User: The target is anti-sigma F factor from Bacillales: MKNKMQLQFTARSRNESFARVRVAAFVAQLDPTLDELTGNQTVVSEAVTNAIIHGYEENPDGMVYVSAAICDDGTVEITVRDEGKGIADIEEARQPSFTTKPELERAGMGFTIMENFMDDVEIQSQQESGTIIRLKKHLALKNALCN

The starting antibody Fv, with heavy (HC) and light (LC) chains each numbered sequentially, is: VH: QVQLQQSGPGLVKPSGTLSLTCAVSGASISSYARWSWVRQSPGRGLEWIGGIRYTGSTLYSPSLKSRVTMSVDQPKNQFSLHLTSVTAADTAVYYCARYQGSYHYWGQGTLVTVSS VL: DIQLTQSPSSLSVSVGDRVTITCRASQANEFFLAWYQQKPGKAPKLLLYAADTLESGVPSRFSGSGSGTDFTLTISSLQPEDFATYYCQHLFGPHFFGGGTKVEIK

A model of the two together, with the target as the first chain:
């Protein structure tokens, strides 16, 4: 049985730090290294900021859904979902040159950061359906128990 | 508490237009939800028709897309469904519903019969 | 577009039975999967969202599980008020419903 948590909150910028801290405290149960915990906080910040800014733009009434699951074998899975406008071209959004677009789209800027810190990044998105980002990391644990 | 109240005629002539309105109380139509319509006919289960955001952005069922339009009336806090060129196959109970994460809030349902 | 295949289409069961209803989706993510209960003449009532999260006020005898393509709704011990039709729904792209499962008295 996986140890899991879920959060949902409105798309207000101050809720980014709330989500980041809550997920970090949850992942801390696995005794991650400082670098692993900092990386976790960075990717949660990027994924939640993308939902707030890219997904919902100027509408703070949108909902952001965050889940996290941890296993004593060191597996961490984090999911961030929105129901906002979606990303029409995920391949373009993931390319390094995406950040040179005139408006500097935040969704494109955050994906490289997420891929640098996580072992796996999956993105599902469709216009008018929203976006879900799933992030996986295997921590370097000394003892692994899944309870 | 969000409540959805439906109104509109329960009888529509073949080839006519089915028109229904859903009044929203306890929430603003301008919230970031998709204001949606679902129907259910005796020979079918639940069928998603589509929904609209307050911005005018729509998402419609592919099978109904050519005959469906939806609109929002922000001053009245209402949204509406229009289905054109109706036939007997469009006879159903029509529900409005609010989508945000899921469909938690539903209208009371309106039976619309397509008959001469 | 995502296809939802719900099975069985009907069940004949007794009070106290364990009921399992399946929903198979061609391409699904558990975070978009919802389950509804509908009684005759009533609007659908949300039971679960995100595959396994109980909606507020839903009895704990209802549970959901699954990921990938296969999802289940379980009623651990059927009560008289649970005789109804149950629907799954996937909320990505078009919000299609499954075909429904009617749970009726044996």
């Amino acid at each position: 049985m996986k140890n899991k948590m879920q959060l949902q909150f409105t798309a207000r910028s101050r809720n980014e730090s709330f989500a980041r801290v809550r997920v970090a405290a949850f992942v801390a149960q696995l005794d991650p290294t400082l670098d692993e915990l900092t990386g976790n906080q960075t990717v949660v910040s990027e994924a939640v900021t993308n939902a707030i800014i890219h997904g919902y733009e100027e509408n703070p009434d949108g909902m952001v859904y965050v889940s996290a699951a941890i296993c004593d074998d060191g597996t961490v899975e984090i999911t961030v979902r929105d129901e906002g406008k979606g990303i029409a071209d995920i391949e373009e959004a993931r390319q390094p040159s995406f950040t040179t677009k005139p408006e500097l789209e935040r969704a494109g800027m955050g994906f490289t950061i997420m891929e640098n810190f996580m072992d796996d990044v999956e993105i599902q998105s469709q216009q008018e359906s929203g976006t879900i980002i799933r992030l996986k990391k295997h921590l370097a644990l000394k003892n692994a128990l899944c309870n | 508490q969000v409540q959805l109240q439906q109104s509109g005629p329960g009888l529509v002539k073949p080839s006519g237009t089915l028109s229904l309105t859903c009044a929203v109380s306890g929430a603003s139509i301008s919230s970031y939800a998709r204001w949606s319509w679902v129907r259910q006919s005796p020979g079918r289960g639940l069928e998603w028709i589509g929904g609209i955001r307050y911005t005018g952005s729509t998402l419609y069922s592919p099978s109904l897309k050519s005959r469906v339009t939806m609109s929002v009336d922000q001053p009245k806090n209402q949204f509406s469904l229009h289905l054109t060129s109706v036939t007997a196959a469009d006879t159903a109970v029509y529900y409005c519903a609010r989508y945000q994460g899921s469909y938690h809030y539903w209208g009371q349902g309106t039976l619309v019969t397509v008959s001469s | 577009d995502i296809q939802l295949t719900q099975s069985p289409s009907s069940l004949s069961v007794s009070v106290g039975d364990r009921v399992t209803i399946t929903c198979r989706a061609s391409q699904a993510n558990e975070f978009f999967l919802a389950w509804y209960q509908q009684k005759p003449g009533k609007a659908p009532k949300l039971l679960l969202y995100a595959a396994d999260t109980l909606e507020s006020g839903v009895p704990s005898r209802f549970s959901g599980s699954g990921s990938g393509t296969d999802f289940t709704l379980t009623i651990s011990s059927l009560q008289p008020e649970d005789f109804a039709t149950y629907y799954c729904q996937h909320l990505f792209g078009p919000h299609f419903f499954g075909g429904g499962t009617k749970v009726e008295i044996k």

Expert: All structures and effects described here come from computational prediction, not measurement.

User: If HC S30F, LC N29T and LC G93I were adopted, would they be worth keeping for binding?

Expert: No, predicted binding declines sharply, and no reliable pose emerges. Beforehand, HC Ser30 in CDR-H1 has no lasting contact, LC Asn29 in CDR-L1 hydrogen-bonds to target Gln124, and the backbone of LC Gly93 in CDR-L3 bonds to target Ser129. Either bond could be disturbed, but no single mutation can be blamed.

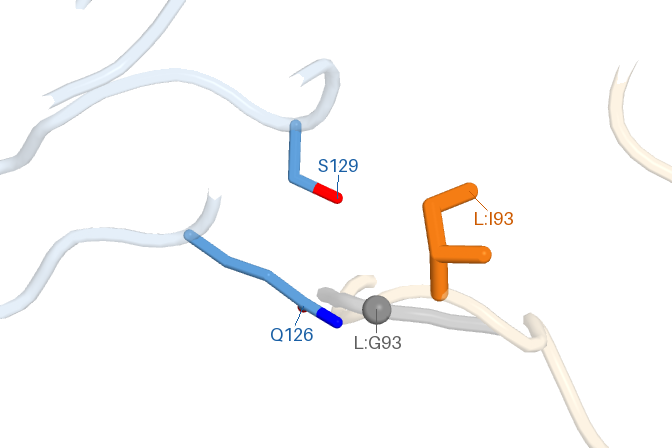
LC G93I near target Gln126 and Ser129, with the old residue gray, the new one orange and the target blue. Each close-up shows one of several predicted models, with close polar atoms joined by dashes; the text goes by what most predictions agree on, which may be fewer bonds.

User: Would HC R34P with LC N29D and F32L make a stronger or weaker binder?

Expert: Much weaker, by prediction, with no trustworthy pose. HC Arg34 in CDR-H1 has a salt bridge to target Glu128 that proline cannot make. In CDR-L1, aspartate puts a charge on the partner of target Gln124, and leucine removes the ring lying against target Arg81 and Ile132. Any of these may contribute.

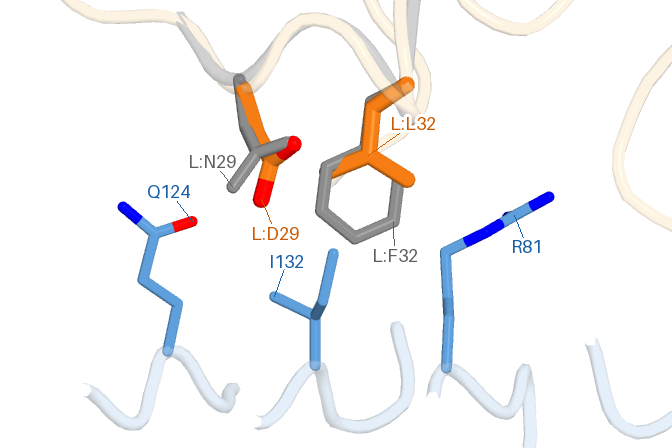
LC N29D and F32L laid onto the earlier pose, with target Arg81, Gln124 and Ile132.

User: Is the effect of HC R53H, Q100G and G101L on affinity enhancing, neutral or detrimental?

Expert: Strongly detrimental in the prediction, which leaves the complex unresolved. HC Arg53 in CDR-H2 normally pairs with target Glu128, and histidine is shorter and mostly uncharged. In CDR-H3, Gln100 bonds to the target's Asp61 backbone, while Gly101 bonds through its own backbone to target Tyr65 and Glu83, where leucine may not fit.

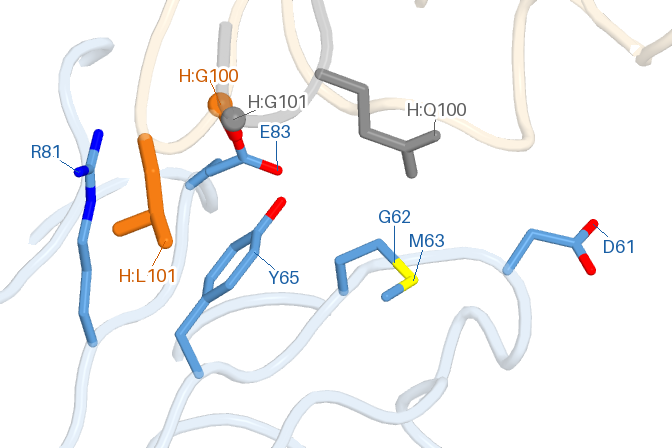
HC Q100G and G101L near target Asp61, Met63, Tyr65 and Glu83.

User: Would HC R53A, Y99R and G101K be worth adopting?

Expert: No, modelled binding falls steeply, again without a dependable pose. Alanine cannot bridge to target Glu128, and CDR-H3 loses Tyr99, which rests against and bonds to target Glu83. Two new positive charges might seem to suit that glutamate, but target Arg81 is also nearby. The starting sequence remains the working design.

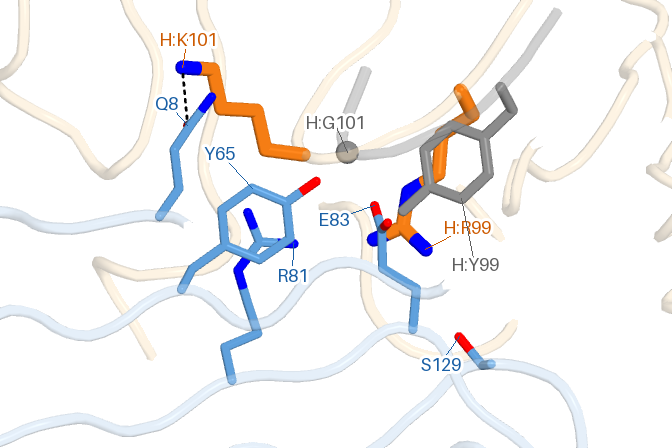
HC G101K and Y99R near target Tyr65, Arg81 and Glu83.

User: Does LC F32Y alone give a stronger or weaker binder?

Expert: A much stronger one is predicted, and it becomes the working design. This CDR-L1 ring lies against target Arg81 and Ile132 both before and after, so the contacts don't explain the gain. Tyrosine keeps the flat aromatic surface and adds a hydroxyl, which plausibly suits a partly polar patch.

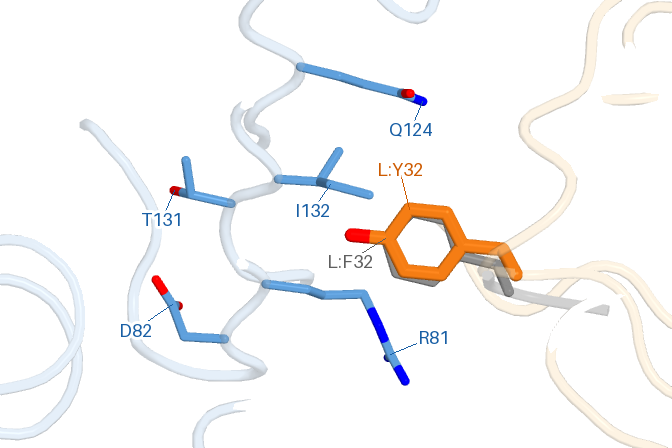
LC F32Y with target Arg81 and Ile132.

User: How would you classify HC Y32S and G101Y with LC E30D?

Expert: Highly detrimental to predicted affinity, with no credible pose. Serine removes the CDR-H1 ring that nestles against target Tyr56, Asn59, Gly62 and Gly84. Tyrosine adds bulk at HC 101, and aspartate shortens LC Glu30 in CDR-L1, which pairs with target Arg134 but also sits near the like-charged Glu77. Their effects can't be separated.

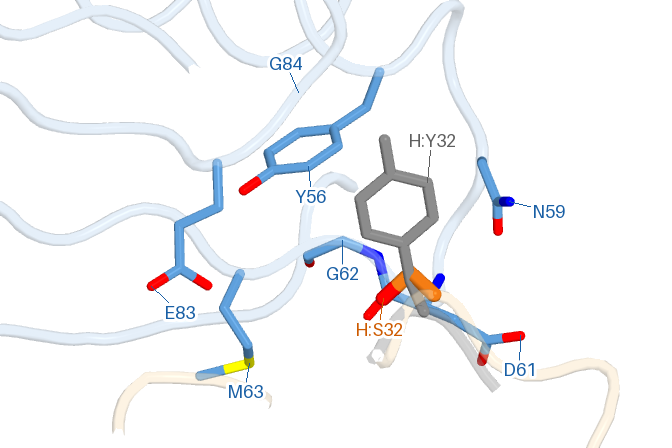
HC Y32S near target Tyr56, Asn59, Gly62 and Gly84.

User: Would HC S57R, HC Y103E and LC L91F be worth keeping?

Expert: Yes, predicted binding improves, and all three join the working design. In CDR-H2, Ser57 only hydrogen-bonds to target Glu128, whereas the longer, positive Arg57 forms salt bridges to both Glu57 and Glu128 and lies against Lys85. LC 91 in CDR-L3 gains a backbone bond to target Ser129, while HC 103 in CDR-H3 makes no lasting contact either way.

Nearby, HC Arg34 trades its Glu128 salt bridge for contact with target Ser129, and HC Tyr99 lets go of target Glu83. Arg57 is an appealing explanation for the gain, but it is never tested alone.

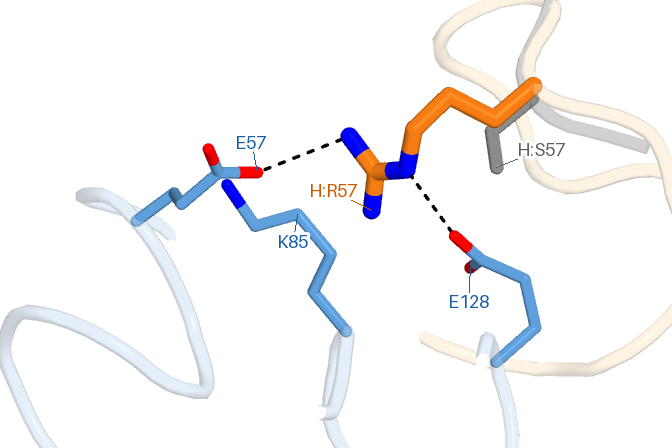
HC S57R with target Glu57, Lys85 and Glu128, the old binder laid onto the new pose.

User: Stronger or weaker with HC S31Q, Y32H and R57Y?

Expert: Weaker, according to the prediction. Tyr57 lies against target Gln127 and Glu128 but gives up both salt bridges. In CDR-H1, Gln31 loses serine's faint touch on target Asn59 and Asp61. His32 still meets target Tyr56 and picks up Glu83, but drops Gly55, Asn59 and Gly84. The new contacts apparently fail to repay the losses.

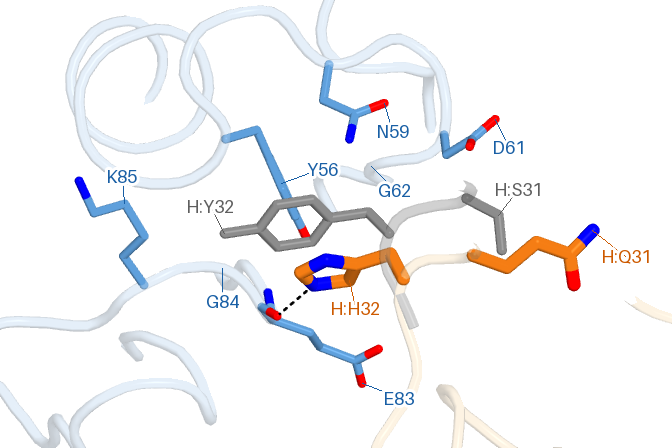
HC Y32H and S31Q near target Tyr56, Asn59, Asp61 and Glu83.

User: Are HC Y99F, HC S102D and LC F31Y enhancing, neutral or detrimental?

Expert: Severely detrimental, as modelled, and the pose becomes uncertain. Neither CDR-H3 residue holds the target steadily in the working design, while LC Phe31 in CDR-L1 rests on target Arg81 and Ile132. The new hydroxyl or negative charge may be poorly accommodated, but the contacts don't identify a cause.

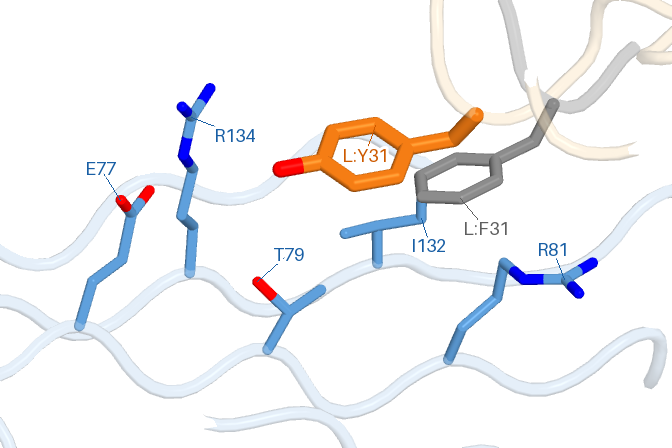
LC F31Y near target Arg81 and Ile132.

User: Would LC Y32R be worth adopting?

Expert: No, expected binding drops heavily. In the working design, LC Tyr32 hydrogen-bonds to target Arg81 and the Ser129 backbone. Arginine keeps the Ser129 bond and adds one to the target's Asp82 backbone, but puts a positive charge beside Arg81. Repulsion and the missing ring probably outweigh the new bond.

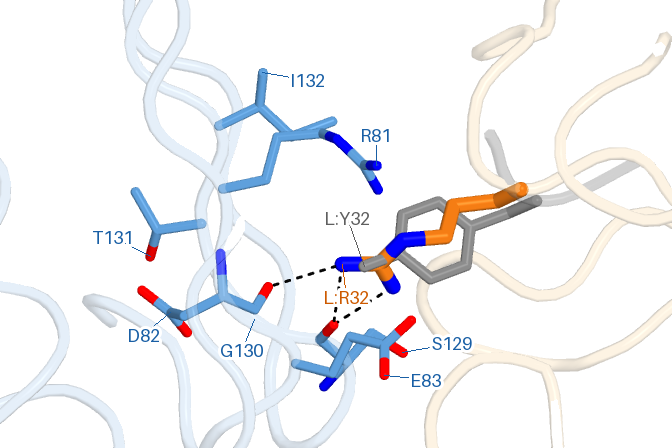
LC Y32R with target Arg81, Asp82 and Ser129.

User: Would LC F31W bind more strongly or more weakly?

Expert: More weakly, in the prediction. Tryptophan keeps target Arg81 but loses phenylalanine's contact with Ile132. Other contacts shift too, with HC Arg57 leaving target Lys85 and LC Phe92 reaching target Gly130. The larger ring seems to fit this spot less well.

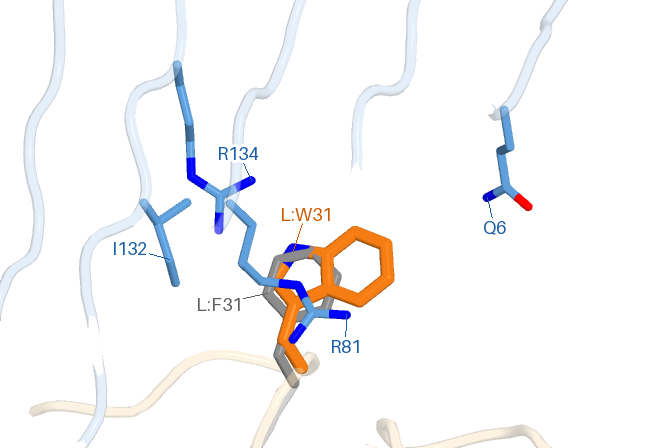
LC F31W with target Arg81 and Ile132.

User: How would you classify LC Y32W?

Expert: Detrimental to computed affinity. Tryptophan spreads over target Arg81, Glu83, Ser129 and Ile132 but makes neither of tyrosine's hydrogen bonds. Since phenylalanine also fares worse than tyrosine, a ring bearing a hydroxyl appears to matter more than sheer surface.

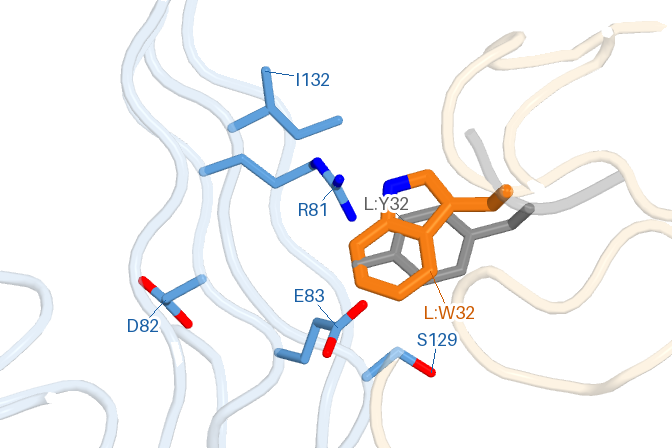
LC Y32W with target Arg81, Glu83, Ser129 and Ile132.

User: Would HC R53H, HC G101Y and LC Y32N be worth keeping?

Expert: No, predicted binding declines greatly. HC Arg53 bonds to the target backbone at Glu83, Gly84 and Glu128 and forms a salt bridge with Glu128, which histidine only grazes. LC Asn32 loses tyrosine's bonds and just brushes target Ile132. HC Tyr101 keeps its backbone bond to target Glu83 and adds contact with Tyr65 and Arg81, so bulk can fit there, though the combination fares badly.

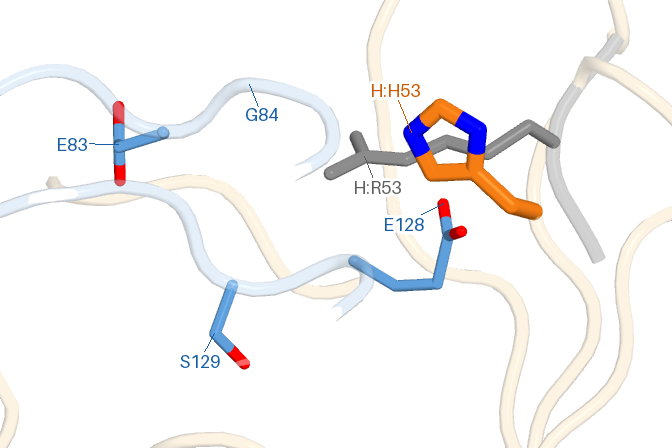
HC R53H with target Glu83, Gly84 and Glu128.

User: Stronger or weaker with LC G93N?

Expert: Far weaker by prediction, with no reliable pose. The Gly93 backbone bonds to target Ser129, and this mutation alone is enough for the drop. Together with the earlier isoleucine variant, it suggests that CDR-L3 needs glycine's small size or backbone freedom here.

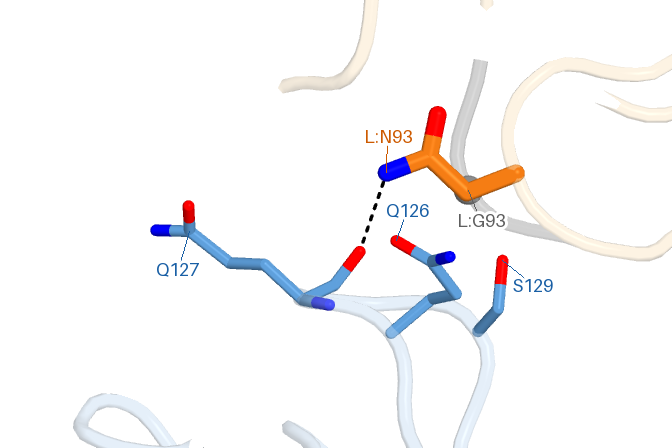
LC G93N near target Gln126, Gln127 and Ser129.

User: Which design is best overall, and what does this target want?

Expert: The best carries HC S57R and Y103E with LC F32Y and L91F: VH: QVQLQQSGPGLVKPSGTLSLTCAVSGASISSYARWSWVRQSPGRGLEWIGGIRYTGRTLYSPSLKSRVTMSVDQPKNQFSLHLTSVTAADTAVYYCARYQGSEHYWGQGTLVTVSS VL: DIQLTQSPSSLSVSVGDRVTITCRASQANEFYLAWYQQKPGKAPKLLLYAADTLESGVPSRFSGSGSGTDFTLTISSLQPEDFATYYCQHFFGPHFFGGGTKVEIK

It is predicted to bind far better than the start, with moderate confidence in the interface.

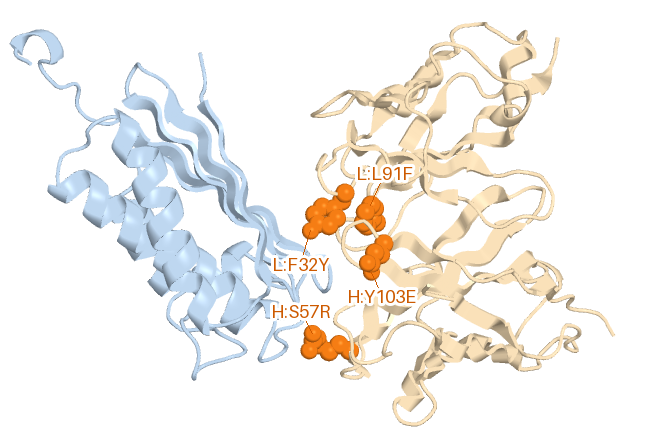
The final complex, with the target pale blue, the binder pale orange and the changed side chains as orange spheres.

The predictions favor long, positive side chains at HC 53 and 57, facing target Glu128 and Glu57, and tyrosine at HC 32 against target Tyr56 and Asn59, although these positions are only changed in combinations. HC Tyr54 and Gln100 add bonds to target Asn59 and Asp61.

The clearest predicted preferences are tyrosine at LC 32, phenylalanine over tryptophan at LC 31, and glycine at LC 93. Around target Ser129, the favored design combines backbone bonds from LC 91 and 93 with contacts from HC Arg34 and LC Phe92. The predictions argue against positive charge at LC 32 beside target Arg81, tryptophan at LC 31 or 32, and a side chain at LC 93. Every variant replacing HC Gly101 also fares poorly, though always alongside other mutations.